Mutational analysis of a minibinder against a hemerythrin-like protein

The target is a hemerythrin-like domain-containing protein from Betaproteobacteria.

Target sequence: MDTTATPEAPTSTATGLNWSPQLHTGDDRMDDTHEEFVDMLNRLLATPPAEQLPLYREFVAHTVEHFAQEERWMLATGFSADNCHASHHATILETLNAVVDHFQQGDTEIISRLAEALVEWFPQHAASMDAGLALHMKEVGFDSRTETLVDPDRVKPATMSGCGSVSCS

Starting binder sequence: QSEIRKVTIRKAENFTPEGVIFTIDGKRYLLEFEKDNPIYDPEKSTLSGIVSDKDGNVFDPIVYLSIEMKQLWEMRQLVLGQ

Predicted starting complex, target first:
């Protein structure tokens, strides 16, 4: 019973996410950012609800940069600015930002409820849209750490959106 | 033709208390919720309302949410007062 991989930071295995190979997208920089995301999410859930707001603000700031980093990678590798992956990010951020007002108005449980929803959402999102981006970046020779392409002529319009066949023209 | 019977929302511009704007095959649609009617069926993963396009055509399809859009819809409801 001691074969469980230990995450880098203390986490609750009962209510949060375990950082595990199933969450890996195969891009080292993306996976580093995802591990930080999982760690912060678990720390939120481990914090008493009434005390969560400071860490929540740090989590939102990290998530803004997390999504912005992926969106820069999308644009550099041929996605339209209006792709489905970016659209889902925008929907999440709109919700994250709105939570602060509700918390400050007295709903001290809202951050925990949001965090639980993110625990459910993240593995499927990472395994679909993020893994697809990681594969595409590898195929076109994009270096996510330096944000550079070896040969810009290898970039084609991306078709790896989870939104079916439609671009957001 | 103009008859839309079933749609699955996989991308949405906005979830509001009044409705949702979504895109299929590059064309934008507005789903407007009807006052005093049920909006969301979690068992079927459907939204209910009147669908229209920018040309004024009106449709009444069964509107499904993809798995991820269902999660985003439910997450959004935390702050829309549901």
């Amino acid at each position: 019973m001691d074969t469980t991989a230990t995450p880098e930071a203390p986490t609750s295995t009962a209510t949060g996410l375990n950082w595990s190979p199933q969450l890996h997208t195969g891009d080292d920089r993306m996976d580093d950012t995802h591990e930080e995301f999982v760690d912060m999410l678990n720390r939120l859930l481990a914090t008493p609800p009434a005390e969560q707001l400071p860490l929540y603000r740090e989590f939102v700031a990290h998530t803004v940069e997390h999504f912005a980093q992926e969106e820069r990678w999308m644009l550099a590798t041929g996605f339209s600015a209006d792709n489905c992956h970016a659209s889902h990010h925008a929907t999440i951020l709109e919700t994250l930002n709105a939570v602060v007002d509700h918390f400050q108005q007295g709903d001290t449980e809202i951050i925990s409820r949001l965090a639980e929803a993110l625990v459910e959402w993240f593995p499927q999102h990472a395994a679909s849209m993020d893994a697809g981006l990681a594969l595409h970046m590898k195929e076109v020779g994009f270096d996510s750490r330096t944000e550079t392409l070896v040969d810009p002529d290898r970039v084609k319009p991306a078709t790896m959106s989870g939104c079916g066949s439609v671009s957001c023209s | 033709q103009s008859e839309i019977r079933k749609v699955t929302i996989r991308k949405a511009e906005n979830f509001t208390p009044e409705g949702v704007i979504f895109t299929i095959d590059g064309k934008r649609y507005l789903l407007e919720f009807e006052k005093d009617n049920p909006i969301y069926d979690p068992e079927k993963s459907t939204l209910s309302g009147i669908v229209s396009d920018k040309d004024g055509n009106v449709f009444d399809p069964i509107v499904y949410l993809s798995i991820e859009m269902k999660q985003l819809w439910e997450m959004r409801q935390l702050v829309l007062g549901q």

Binding was never measured, and all structures and outcomes described here are computed predictions.

Trial 1 mutates the binder from E to L at position 13, a strand site with no stable target contact. The variant is a better predicted binder and becomes the current lead. L13 meets target V166, and the binder shifts, giving up contacts through its R10 and K11. Binder N14 now touches target C84 and hydrogen bonds to S87, while binder P17 reaches target A90. The gain may owe as much to this repositioning as to the new hydrophobic contact.

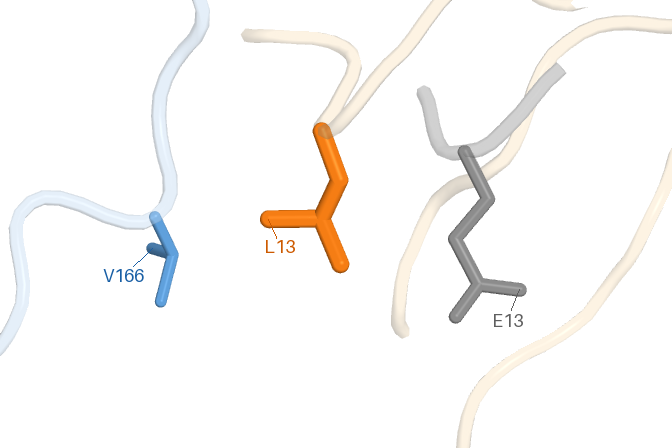
E to L at position 13 near target V166, with the old binder laid onto the new pose (old side chain gray, new orange, target residues blue). Dashes in these pictures mark polar contacts in a single prediction; the text follows the consensus of the predictions, so the two can differ.

Trial 2 makes three mutations in the binder helix: E to R at position 74, M to I at position 75 and L to Y at position 80. Of these, only M75 steadily touches the target, at L114, A117, L118 and W121. The combination comes out ahead in the prediction and is carried forward as the current lead. R74 forms a salt bridge with target E120, I75 sits against target I92, T95, A117 and W121, and Y80 grazes target E94 and A98. Charge pairing and compact hydrophobic packing could both help, but their effects are not separated.

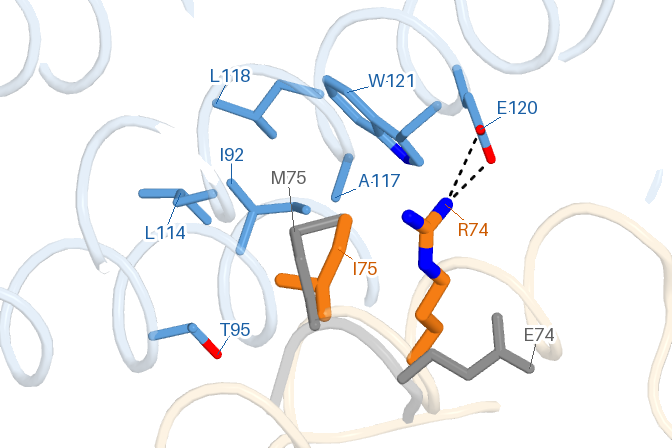
M to I at position 75 and E to R at position 74, with target I92, T95, A117, E120 and W121.

Trial 3 changes E to T at position 68, where the helix glutamate lies against target H88, W121 and H125 and hydrogen bonds to each. The result is far inferior by the score. No reliable binding arrangement emerges, probably because a short, neutral side chain cannot replace a carboxylate that accepts bonds from these rings.

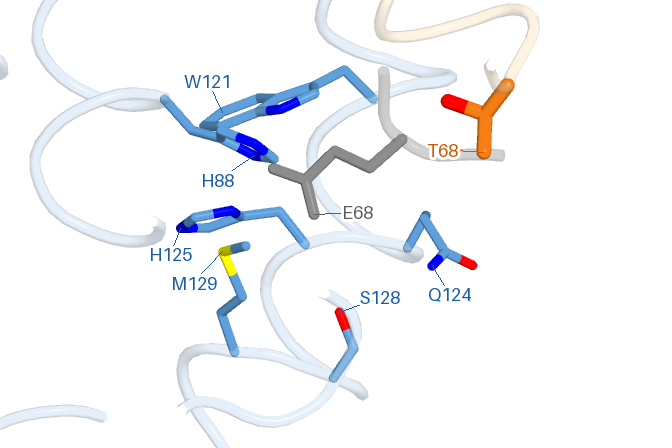
E to T at position 68, laid onto the earlier pose, with target H88, W121 and H125.

In trial 4, Y to K at position 80 replaces the helix residue that brushes target E94 and A98. This is a much poorer predicted binder, and its placement is uncertain. The tyrosine's light contacts do not explain so large an effect.

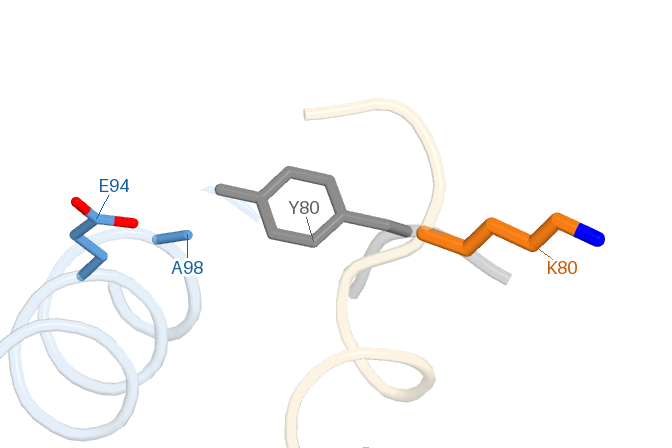
Y to K at position 80, with target E94 and A98.

Trial 5 combines L to I at position 13, R to M at position 28 and E to S at position 68. In the current lead, L13 skims target C84, C163 and S165, strand residue R28 touches target C168, and E68 bonds to target H88, W121 and H125. The variant comes out far behind in the prediction, with no dependable pose. Given trial 3, losing the glutamate is a likely contributor.

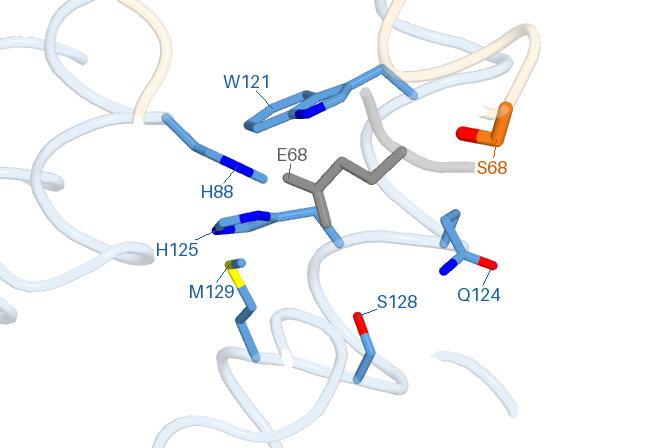
E to S at position 68, laid onto the earlier pose, with target H88, W121 and H125.

Trial 6 changes P to N at position 17, a loop site resting on target A90 and T91. The variant is inferior by the score. N17 finds no lasting contact, and the binder shifts, losing contacts through its N14 and F15 while gaining others through K11 and A12. Proline's rigid, nonpolar ring may help seat this loop.

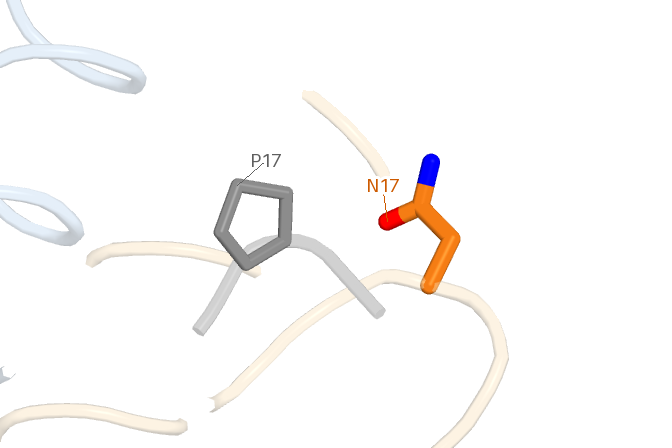
P to N at position 17, with the old binder laid onto the new pose.

Trial 7, L to E at position 13, restores the starting residue where leucine lightly touches target C84, C163 and S165. The reversion is a much poorer predicted binder. E13 only grazes target S87, and the contacts that binder N14 and P17 gained in trial 1 disappear, suggesting that leucine acts through the placement of its neighbors.

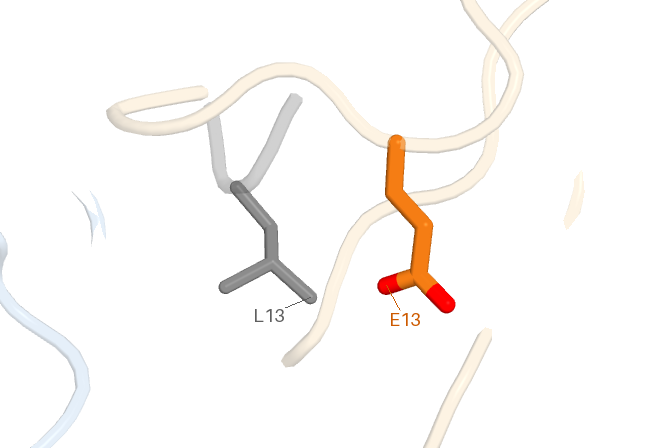
L to E at position 13, with the old binder laid onto the new pose.

Trial 8 introduces V to L at position 20, E to D at position 68 and V to I at position 79. Strand residue V20 has no stable target contact, E68 bonds to target H88, W121 and H125, and helix residue V79 nestles among target T95, A98, V99 and H102. This set comes out behind in the prediction. L20 stays out of contact, D68 merely brushes target H88, Q124 and M129, and I79 loses target T95 and a backbone hydrogen bond to H102. Aspartate appears too short to bond as glutamate does, although isoleucine may also carry a cost.

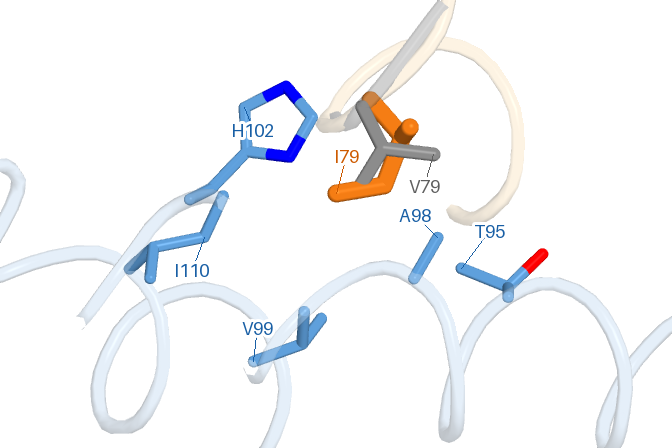
V to I at position 79, with target T95, A98, V99 and H102.

Trial 9 changes V to Y at position 79, facing that same target patch. By the score, the variant is inferior. Y79 keeps the backbone bond to target H102 but loses V99, and binder M69 leaves target H88. The aromatic ring probably fits less snugly than valine.

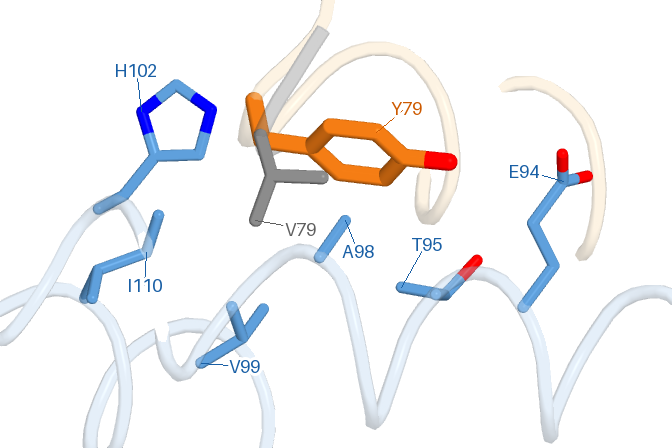
V to Y at position 79, with target T95, A98, V99 and H102.

In trial 10, I to F at position 75 replaces the helix side chain lodged against target I92, T95, A117 and W121. The design comes out far behind in the prediction. F75 additionally reaches target L114 and L118, but the binder moves, and its N14 and P17 lose contacts. The bulky, rigid ring may gain local packing at the expense of the overall fit.

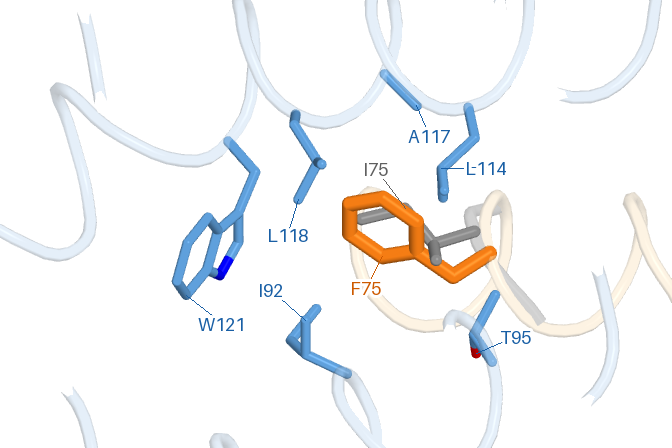
I to F at position 75, with target I92, T95, L114, A117, L118 and W121.

Trial 11 changes L to K at position 78, where the helix leans on target R113 and L114. A much poorer predicted binder results. K78 touches target A117 and makes a backbone hydrogen bond to R113, while the pose shifts and binder N14 and P17 lose contacts. A positive charge probably suits a neighboring arginine and leucine less well than a hydrophobic side chain does.

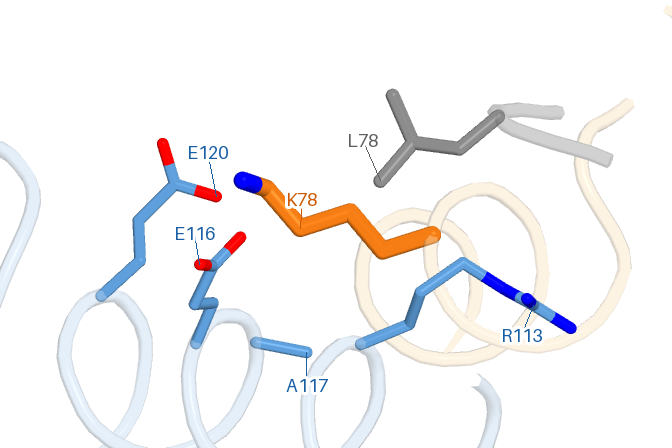
L to K at position 78 near target R113 and A117, with the old binder laid onto the new pose.

Trial 12 makes L to F at position 78, V to Y at position 79 and Y to W at position 80. The outgoing helix residues together cover target T95, A98, V99, H102, R113 and L114. The variant is far inferior by the score and cannot be placed reliably. Three adjacent aromatic residues may crowd this part of the interface.

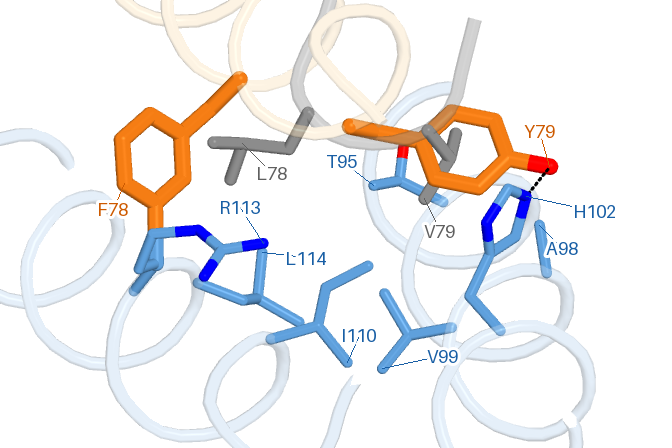
V to Y at position 79 and L to F at position 78, with target V99, H102, R113 and L114.

Trial 13 changes R to N at position 76, a helix site lying against target T91. In the prediction, it comes out far behind. N76 only skims target T91 and T95, and the binder shifts, again losing contacts through its N14 and P17. Arginine's length may provide packing that asparagine cannot.

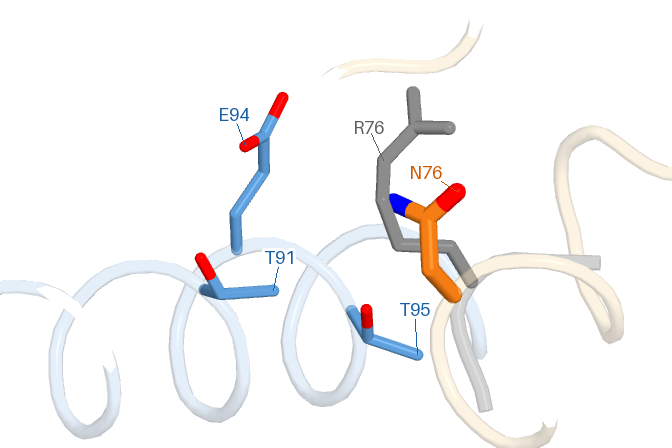
R to N at position 76, with target T91, E94 and T95.

Trial 14 combines E to V at position 68, R to K at position 74 and I to M at position 75. These helix sites supply, respectively, the bonds to target H88, W121 and H125, the salt bridge to E120 and the packing around I92. The variant is a much poorer predicted binder with no trustworthy pose. Lysine keeps the charge and methionine served in earlier designs, so suspicion falls mainly on valine.

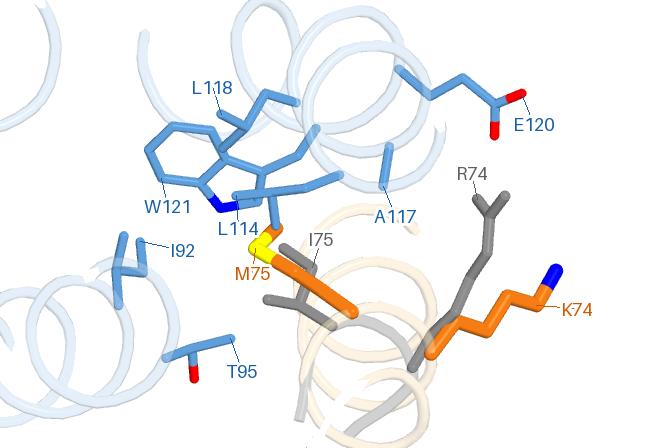
I to M at position 75 and R to K at position 74, with target I92, A117, E120 and W121.

Trial 15 introduces S to A at position 66, R to M at position 74 and R to Q at position 76. Loop residue S66 has no lasting target contact, while R74 pairs with target E120 and R76 touches target T91. The design is far inferior by the score, and its binding mode is unresolved. Removing both arginines may be responsible, although no mutation is isolated.

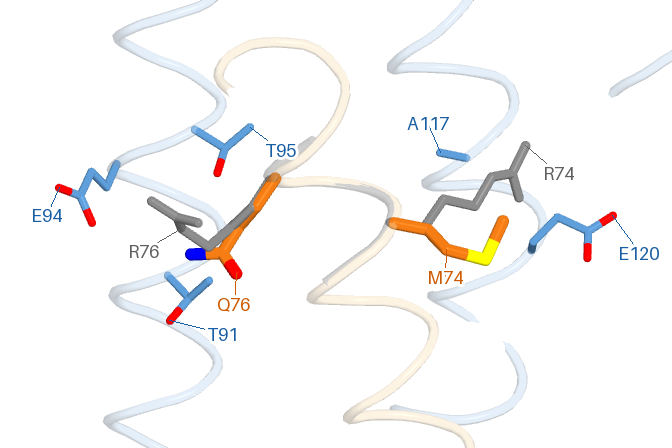
R to Q at position 76 and R to M at position 74, with target T91, E94 and E120.

Trial 16 makes E to V at position 68 alone, at the site bonded to target H88, W121 and H125. It comes out far behind in the prediction and yields no reliable complex. Valine's side chain cannot hydrogen bond, and this mutation could by itself account for trial 14.

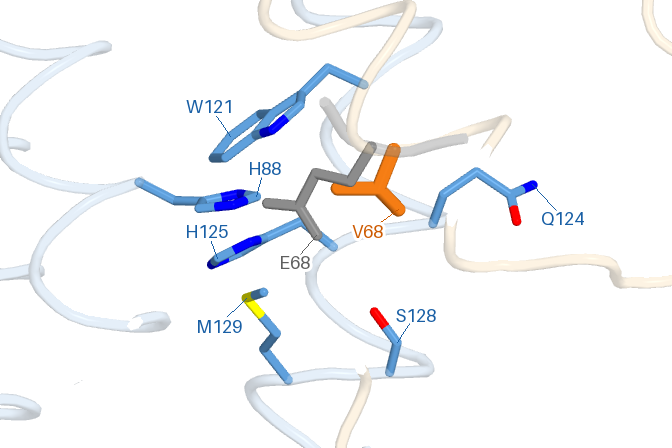
E to V at position 68, with target H88, W121 and H125.

Trial 17 changes S to K at position 45, a strand site without steady target contact. The variant is a much poorer predicted binder. K45 also stays clear of the target, yet the binder shifts, trading contacts at its N14 and P17 for new ones at K11. The local contacts offer no explanation.

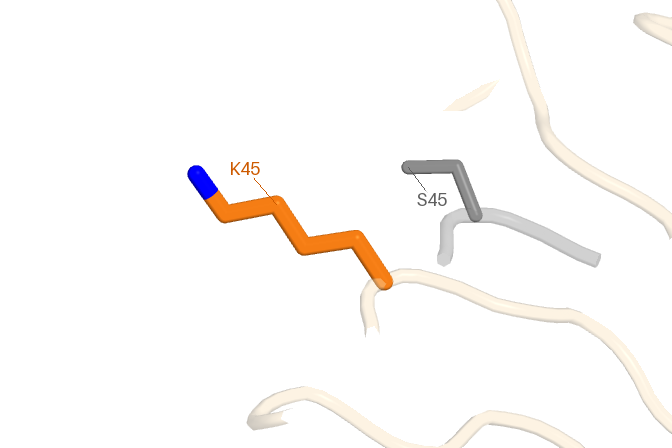
S to K at position 45 of the binder.

Trial 18 combines E to D at position 32, I to T at position 62 and I to L at position 67. The first two are strand sites with no stable target contact, and helix residue I67 touches target Q124. The variant is about level by the score, and the current lead is retained. L67 still meets target Q124, although binder M69 loses target H88. The mutations are probably tolerated because they are conservative or away from the interface.

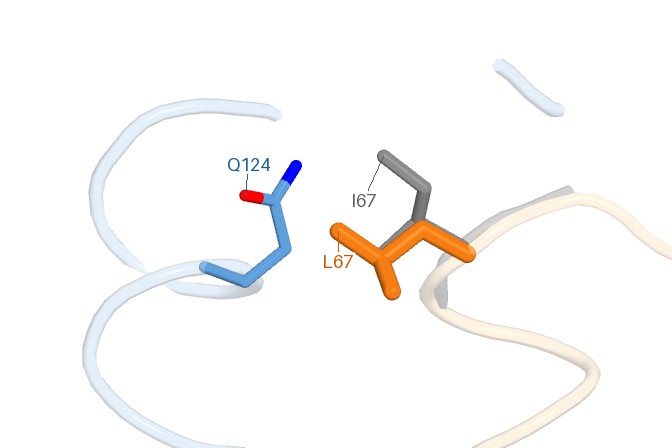
I to L at position 67, with target Q124.

The best design overall is that of trial 2, a far better predicted binder than the start, with a confidently modelled interface. It carries E to L at position 13, E to R at position 74, M to I at position 75 and L to Y at position 80.

Final binder sequence: QSEIRKVTIRKALNFTPEGVIFTIDGKRYLLEFEKDNPIYDPEKSTLSGIVSDKDGNVFDPIVYLSIEMKQLWRIRQLVYGQ

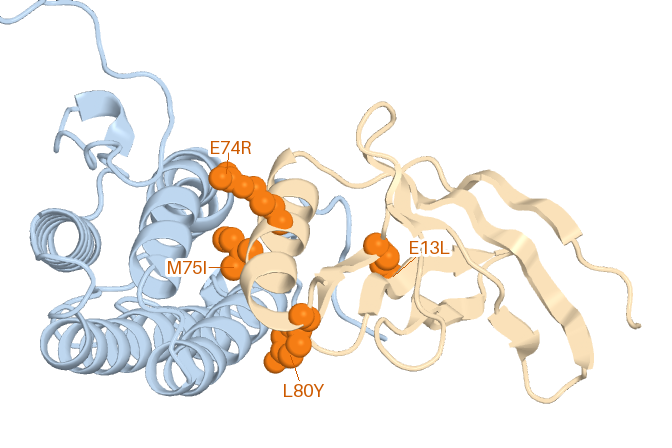
The final complex, with the target pale blue, the binder pale orange and side chains that differ from the start as orange spheres.

Against this target, the predictions favor a binder helix anchored by glutamate at position 68, long enough to hydrogen bond to target H88, W121 and H125. They favor moderately sized aliphatic side chains along the same face, with I75, L78 and V79 joining the untested L72 against the target helices. Arginine at positions 74 and 76, facing target E120 and T91, and tyrosine at position 80 complete the preferred helix, although R74 is never tested alone. Outside the helix, binder L13 and P17 appear to support a second patch around target C84, S87 and A90. The predictions disfavor shorter residues at position 68, aromatic rings at 75 or 79, asparagine at 17 or 76, glutamate at 13, and lysine at 45, 78 or 80.